Q: The target is the carboxysome shell protein CcmK2 from Synechocystis sp.

Target sequence: SIAVGMIETRGFPAVVEAADSMVKAARVTLVGYEKIGSGRVTVIVRGDVSEVQASVSAGIEAANRVNGGEVLSTHIIARPHENLEYVLPIRYTEEVEQFRTY

Starting antibody Fv, numbered sequentially along each chain: VH: EVQLVESGGGLVQPGRSLRLSCTASGFTSFYPVDSWVRQAPGKGLEWVAEISNTIKGPHTEYAESVKGRFTISRDDSKSIVYLQMNSLRTEDTALYYCTRLSLSLDESEDFIILRIGVWGKGTTVTVSS VL: DIQMTQSPSSVSASVGDRVTITCRASQSIDDDLNWYQQKPGKAPKLLIYAADKLQSGVPSRFSGSGSGTDFTLTISSLQPEDFASYFCQQYDAYPYTFGGGTKVEME

Co-folded model of the target and the binder:
């Protein structure tokens, strides 16, 4: 299935390291970057769900290795072909919720 | 259709408190960053406060003019954003808007990322003796 | 705080006119700039983000340009619904300050 993975960091250097590691670690396509303000930047990738999961894991590790880098949030959105409810309320993906500790 | 609706404004005396609420509905997106922005009569727009979620918990920021007096919070289970306003002053008199910035995926093709910014219609706070 | 200086404060224009509004930041804000439209009694509506990116659903006659300190909003051919006030806002650093606004009025 098609999935989207996202890593938000404080600072551009960390998000670039995350993006590099994400595309090298798995078969994912870089969608782009989004800035929301005050140095918060999100990198977005897409691919099969298992590839996106591996990609995000590698990206988190890479971003954390950057001096002064900080991962602020991550998301993996698995897209069922015709069921948007599964994508938006990510309730069944409780194994990944530990990365979103709120 | 996405919507933000503010409530809780009114006329209060200086030194008193008010709690504004902002109810969000129709959102099918992620990474919401919620803010309060105010517009005093005859004046421009002033950013007041912001809240977003991070893996370490909520992140909040405040304008210096309200820091220590106002508290922004969010109840995700109810889809409500709050602004607790303590020690109100006459210069806090304004129309208060709730705003939300979020990311969304365009479902048509290729997972194009959309940046969605929405404002409510505002709630009026008047601080006067 | 980053000051946002917007000009002109008002402009009188006719349907079909090209309208240009400028915004200057007191320090570099890269491209972290929003443009909003606000009609009387209504909330602001986001038109442009990241200085030059058109928000979904906004007509292509609106465009933005600039980076650093100088920014421009252009309406290529003014329509009757475009008579409104326009505001810039920087989001490079807290607090996210706004420009003073430009009122676009019918001649």
């Amino acid at each position: 299935s098609i999935a989207v993975g996202m890593i938000e960091t404080r600072g551009f250097p960390a998000v670039v390291e995350a993006a590099d590691s994400m595309v090298k670690a798995a078969r994912v396509t870089l969608v782009g970057y989004e800035k929301i303000g005050s140095g918060r930047v999100t990198v977005i990738v897409r691919g099969d769900v298992s590839e996106v999961q591996a990609s995000v894991s590698a990206g988190i590790e890479a971003a954390n290795r950057v001096n002064g880098g900080e991962v602020l949030s991550t998301h993996i959105i698995a897209r069922p072909h015709e069921n948007l409810e599964y994508v938006l309320p990510i309730r069944y993906t409780e194994e990944v919720e530990q990365f979103r500790t709120y | 259709e996405v919507q933000l609706v503010e409530s809780g404004g009114g006329l209060v005396q200086p030194g008193r408190s008010l709690r504004l609420s902002c109810t969000a509905s129709g959102f099918t997106s992620f990474y919401p960053v919620d803010s309060w922005v105010r517009q005093a009569p005859g004046k421009g727009l002033e950013w007041v406060a912001e809240i977003s979620n991070t893996i370490k918990g909520p992140h909040t920021e405040y304008a210096e003019s309200v820091k220590g007096r106002f508290t922004i919070s969010r109840d995700d289970s109810k889809s409500i954003v709050y602004l607790q306003m303590n020690s109100l002053r006459t210069e806090d008199t304004a129309l208060y808007y709730c705003t939300r910035l979020s990311l969304s995926l365009d479902e048509s093709e290729d997972f194009i990322i959309l940046r969605i910014g929405v404002w409510g219609k505002g709630t009026t706070v008047t601080v006067s003796s | 705080d980053i000051q946002m200086t917007q000009s002109p404060s008002s402009v009188s224009a006719s349907v079909g006119d090209r309208v240009t509004i400028t915004c200057r930041a007191s320090q570099s804000i890269d491209d972290d700039l929003n443009w909003y439209q606000q009609k009387p009694g209504k909330a602001p509506k986001l038109l442009i983000y990241a200085a030059d990116k058109l928000q979904s659903g906004v007509p292509s006659r609106f465009s933005g340009s600039g980076s650093g300190t100088d920014f421009t909003l252009t309406i290529s051919s003014l329509q009757p619904e475009d008579f409104a006030s326009y505001f810039c806002q920087q989001y490079d650093a807290y607090p996210y300050t706004f420009g003073g606004g430009t009122k676009v009025e019918m001649e």

A: Every structure and binding outcome here is a computed prediction, not a measurement.

Q: How would you sum up the effect of heavy-chain F30W with light-chain D32E?

A: Predicted binding is enhanced, making this mutant the running best. The larger heavy-chain ring stays against target M6 and trades I77 for T42 and H75. The longer light-chain acid keeps the salt bridge to target K35 and also rests against that lysine. The pose shifts, and either mutation could be responsible.

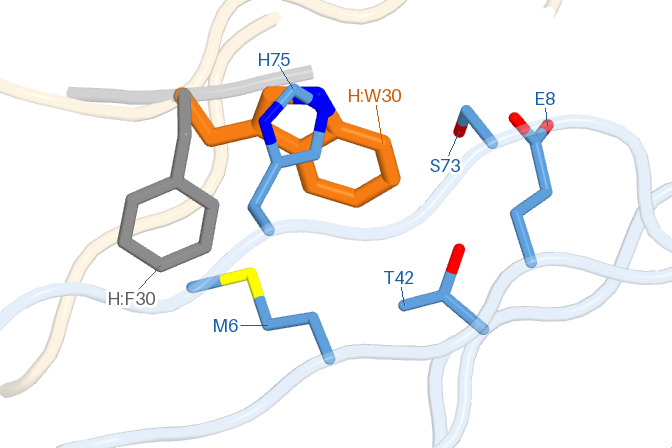
Heavy-chain F30W near target M6, T42 and H75, with the old side chain gray, the new one orange and target residues blue. Each close-up shows one of several predicted models, with close polar atoms joined by dashes; the text goes by what most predictions agree on, which may be fewer bonds.

Q: If we introduce light-chain D30Q and E32Q, should we expect improvement?

A: No, expect a probable decline, so the running best stands. Both acids form salt bridges with target K35, whereas Q30 makes no lasting contact and Q32 only grazes K35 and G37. Neighbouring light-chain D31 loses its bridge too, suggesting that this loop needs negative charge to hold the lysine.

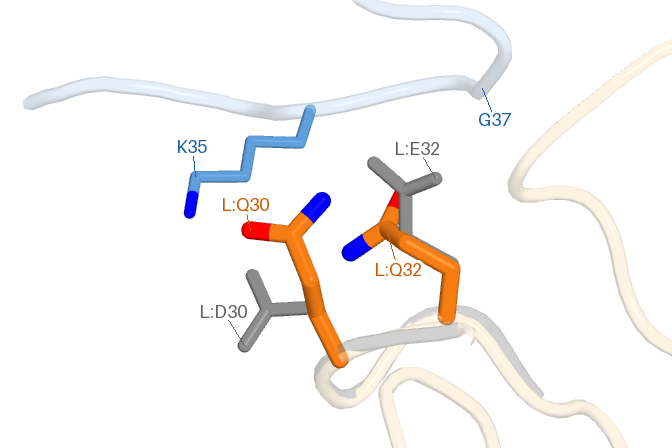
Light-chain D30Q and E32Q with target K35 and G37.

Q: What do heavy-chain W30G and I113L do to affinity?

A: They lower predicted affinity and are dropped. Glycine has no side chain to replace the tryptophan lying against target M6, T42 and H75. L113 retains the contact with target I44 and adds I90 and a backbone hydrogen bond to L88. The missing ring is a plausible cause, though it is not isolated.

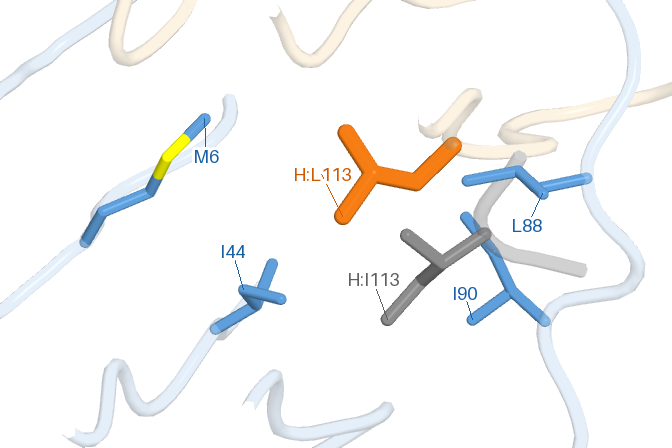
Heavy-chain I113L with target M6, I44, L88 and I90.

Q: Would heavy-chain I55V with E107D be a stronger or weaker candidate?

A: Neither; it seems equivalent in the predictions, and the running best stays. Valine preserves isoleucine's packing and backbone hydrogen bond with target L72. D107 forms salt bridges to target R46 and R79, where glutamate only brushes R79, yet these bring no net gain.

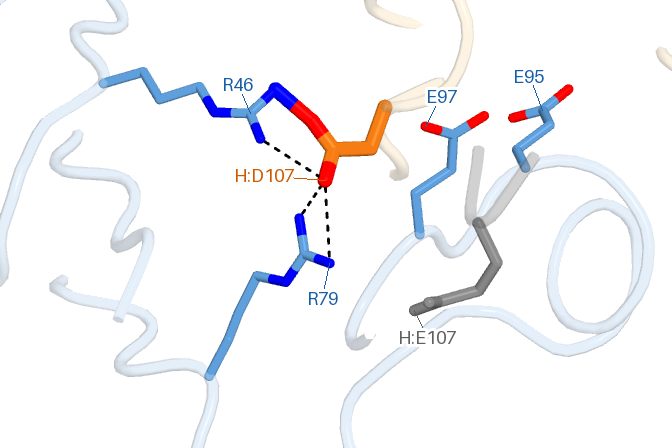
Heavy-chain E107D with target R46, R79, E95 and E97.

Q: What is the consequence of heavy-chain I55Q with R115E?

A: Predicted binding is reduced, and neither is kept. Q55 retains the backbone bond to target L72. R115, however, supplies a salt bridge to target E34 and a hydrogen bond to the K35 backbone. Glutamate loses both and puts two negative charges together, which likely explains the decline.

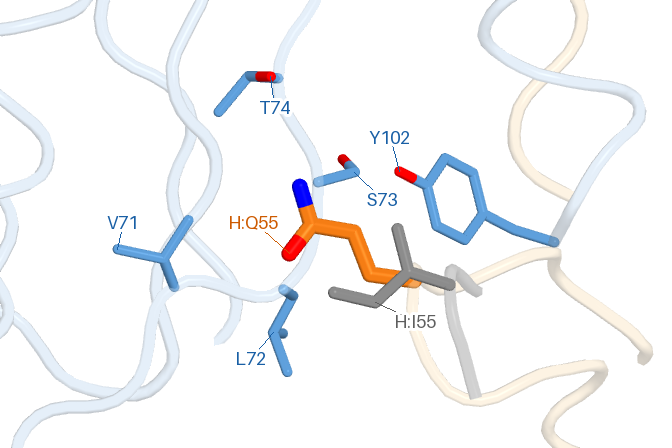
Heavy-chain I55Q with target L72, S73 and Y102.

Q: Should heavy-chain V33I with I113L improve the binder?

A: No, expect no meaningful change, so the running best remains. Isoleucine turns a glancing contact with target I36 into a fuller one, and leucine meets target I44 as its predecessor does. These hydrophobic spots appear to tolerate small changes of shape.

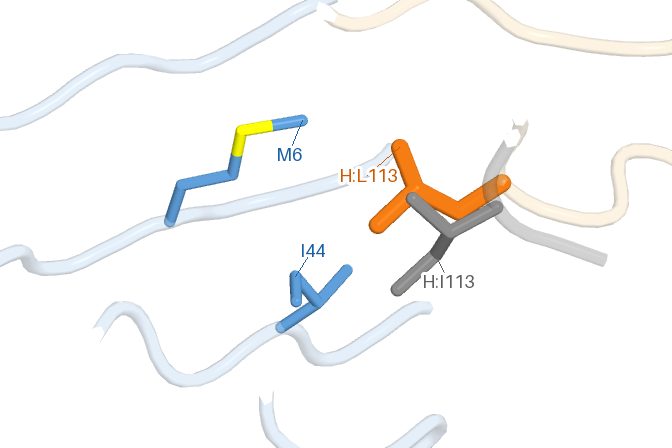
Heavy-chain I113L with target M6 and I44.

Q: What does heavy-chain P32S do to affinity?

A: It raises predicted affinity and joins the running best. Proline only skims target I36, and serine has no steady target contact, so the benefit looks indirect. As the pose shifts, heavy-chain W30 reaches target I77, while heavy-chain Y31 settles against target M6 and hydrogen-bonds to E8. Removing proline's backbone constraint may let both rings seat better.

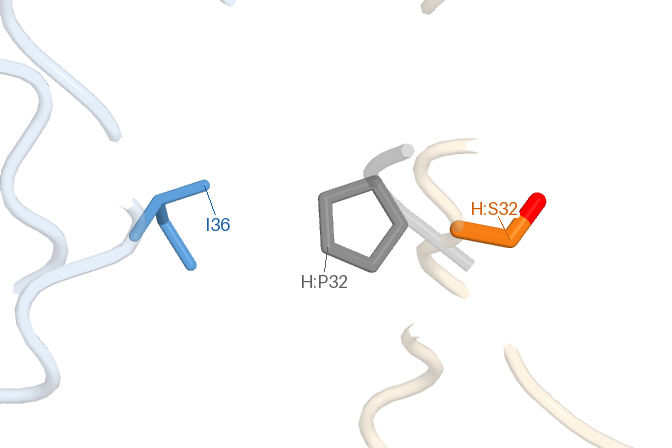
Heavy-chain P32S with target I36.

Q: Is a mutant with heavy-chain W30F and L105F stronger or weaker?

A: Probably weaker, by the predictions, and it is set aside. F30 keeps target M6 and I77 but swaps packing against H75 for F99. F105 reaches target I77 and R79, where leucine just grazes V4. Elsewhere, light-chain D30 loses its bridge to target K35 and light-chain Y91 leaves target I36, which may outweigh the gains.

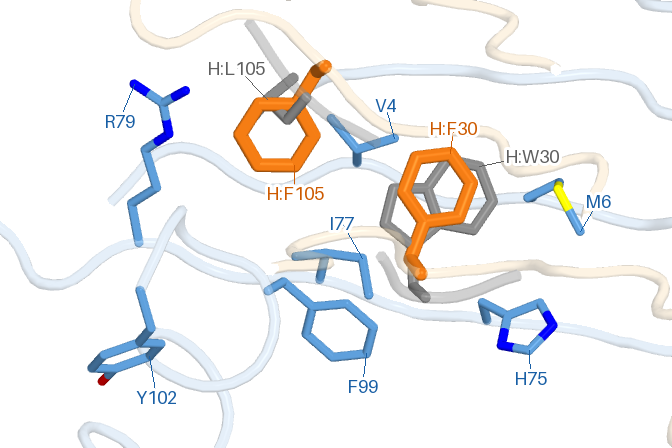
Heavy-chain W30F and L105F with target M6, H75, I77, R79 and F99.

Q: How does binding respond to heavy-chain T54W with light-chain Y94H?

A: It is predicted to be slightly enhanced, and both enter the running best. W54 lies against target L72, as threonine does. H94 keeps the backbone hydrogen bond to target S38 and replaces tyrosine's packing there with another hydrogen bond. Light-chain Y96 also gains one to target R40. These polar contacts may help, but neither mutation can take sole credit.

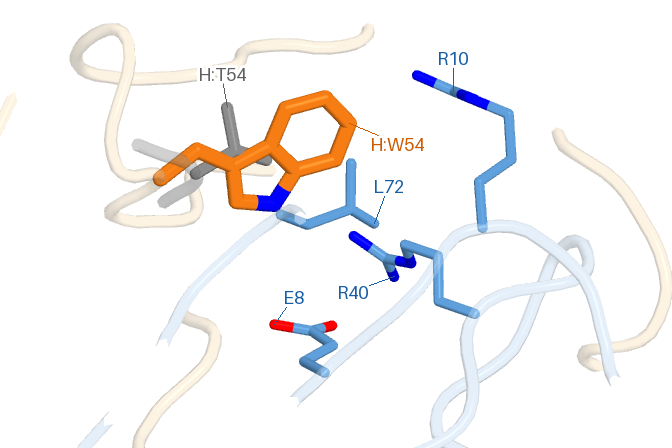
Heavy-chain T54W with target E8, R10, R40 and L72.

Q: If we add heavy-chain L103Y and F111N, should the binder improve?

A: No, expect a large decline; both are discarded. In the running best, L103 sits against target E34 and F111 against target R46. The mutant cannot be placed reliably on the target, so its contacts offer no explanation.

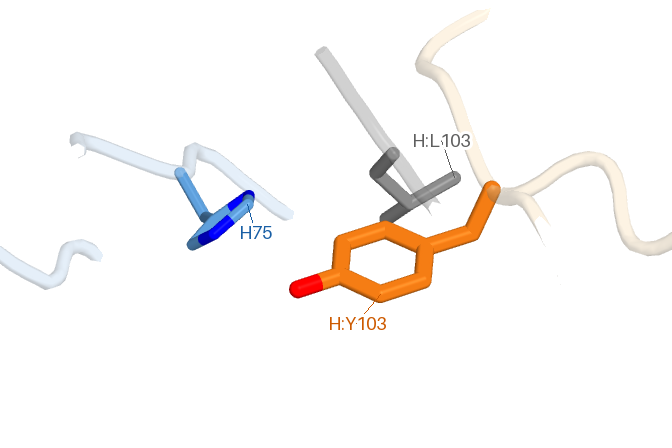
Heavy-chain L103Y with target H75.

Q: What happens to affinity with heavy-chain L105F and R115S?

A: Computed affinity falls, leaving the running best unchanged. F105 keeps leucine's contact with target V4 and adds R46 and P80. S115 gives up the salt bridge to target E34 and bonds to the E85 backbone in a shifted pose. Both mutants lacking R115 fare worse, suggesting that its charge matters, though each carries a second mutation.

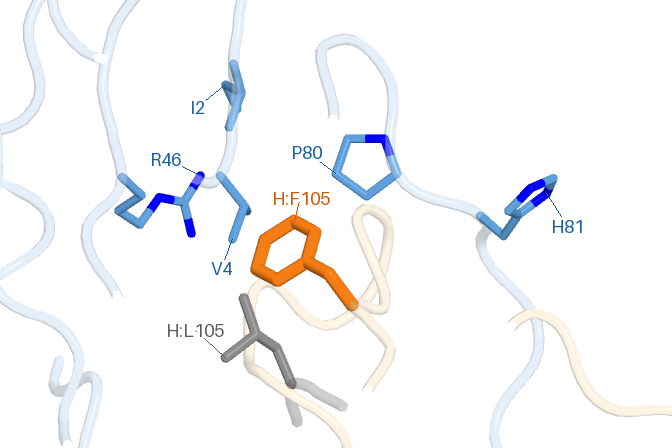
Heavy-chain L105F with target V4, R46 and P80.

Q: Would heavy-chain W30F with K56D make a stronger or weaker candidate?

A: Slightly weaker, the predictions suggest, so it is not kept. F30 holds target H75 and I77 but exchanges M6 and I44 for P89 and I90. Reversing the charge at 56 removes the salt bridge to target E70, with no steady contact in its place. Either loss could contribute.

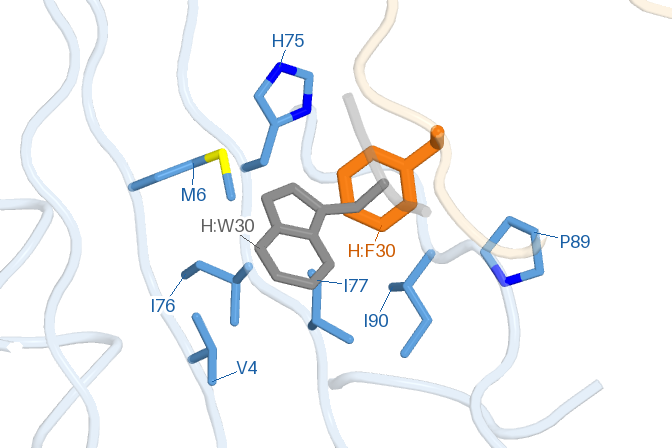
Heavy-chain W30F with target M6, H75, I77, P89 and I90.

Q: Can you summarise the effect of heavy-chain F111W with light-chain Y49N?

A: Modelled binding is essentially unaltered, and the running best stands. Tryptophan lies against target R46 as phenylalanine does, and also reaches I2. Light-chain position 49, in the framework, hardly meets target E34 with either side chain, so it may have little to lose.

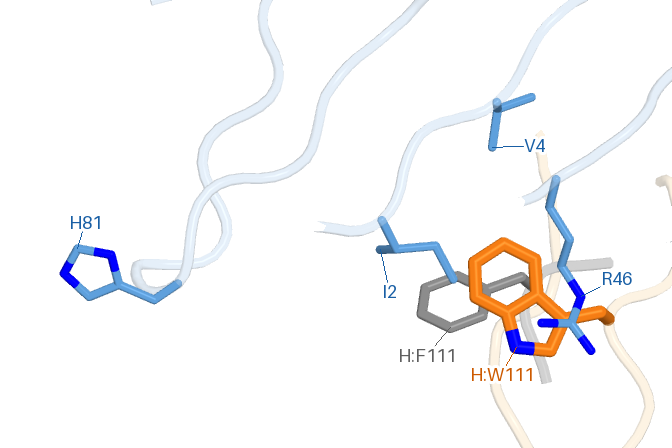
Heavy-chain F111W with target I2, V4, R46 and H81.

Q: Should we expect a gain from heavy-chain E107K with light-chain D31Y?

A: No, a decline is expected, and neither carries forward. K107 forms a salt bridge with target E82, which glutamate scarcely reaches, and contacts Y86. The light-chain tyrosine rests against target K35 but cannot replace aspartate's salt bridge. That lost charge pair may be worth more than the new one.

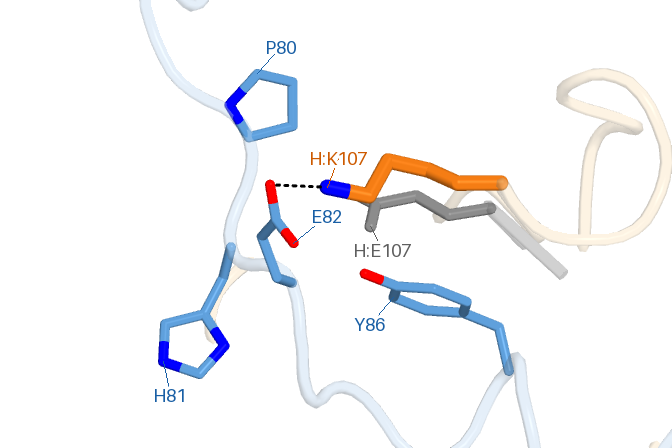
Heavy-chain E107K with target E82 and Y86.

Q: How do heavy-chain W30F and W54P affect affinity?

A: Predicted affinity holds about steady, and the running best is retained. F30 keeps target M6, H75 and I77, loses I44, and gains backbone hydrogen bonds to H75 and T101. Proline contacts target L72 just as tryptophan does. In this shifted pose, neither tryptophan appears indispensable.

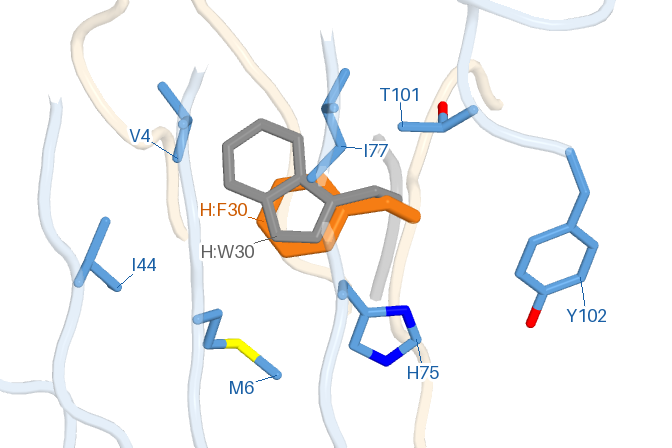
Heavy-chain W30F with target M6, I44, H75, I77 and T101.

Q: Which design comes out best overall?

A: The one carrying heavy-chain F30W, P32S and T54W with light-chain D32E and Y94H. It is predicted to bind far better than the start, with a confidently modelled interface.

Its sequence: VH: EVQLVESGGGLVQPGRSLRLSCTASGFTSWYSVDSWVRQAPGKGLEWVAEISNWIKGPHTEYAESVKGRFTISRDDSKSIVYLQMNSLRTEDTALYYCTRLSLSLDESEDFIILRIGVWGKGTTVTVSS VL: DIQMTQSPSSVSASVGDRVTITCRASQSIDDELNWYQQKPGKAPKLLIYAADKLQSGVPSRFSGSGSGTDFTLTISSLQPEDFASYFCQQYDAHPYTFGGGTKVEME

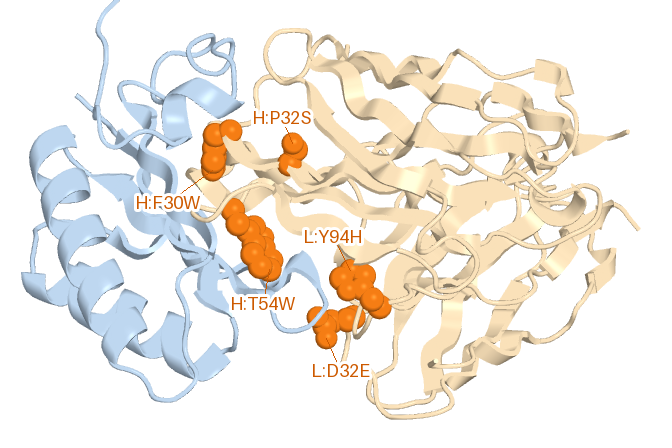
The whole final complex, with the target pale blue, the binder pale orange and side chains that differ from the start as orange spheres.

Q: What does this target want from a binder?

A: The predictions favor hydrophobic cover over the target's strands. Heavy-chain position 30 suits a large aromatic against target M6, I44, H75 and I77, with tryptophan the safest choice and phenylalanine sometimes comparable. Heavy-chain Y31 meets target M6, E8 and I36, and serine in place of proline beside it is the only gain traced to a single mutation. Aliphatic side chains suit heavy-chain 55 against target L72 and heavy-chain 113 against target I44, while an aromatic suits heavy-chain 111 against target R46.

They also favor matched charges: acids at light-chain 30 to 32 around target K35, and heavy-chain R115, K56 and E50 opposite target E34, E70 and R40, respectively. Light-chain Y91, D92, H94 and Y96 hold target S38 through hydrogen bonds.

Judging from paired mutations, the predictions argue against removing the acids around target K35, replacing heavy-chain R115 with a neutral or acidic residue, shrinking heavy-chain 30 to glycine, or combining heavy-chain L103Y with F111N. Extra contacts alone do not reliably improve predicted binding, especially when established ones are given up.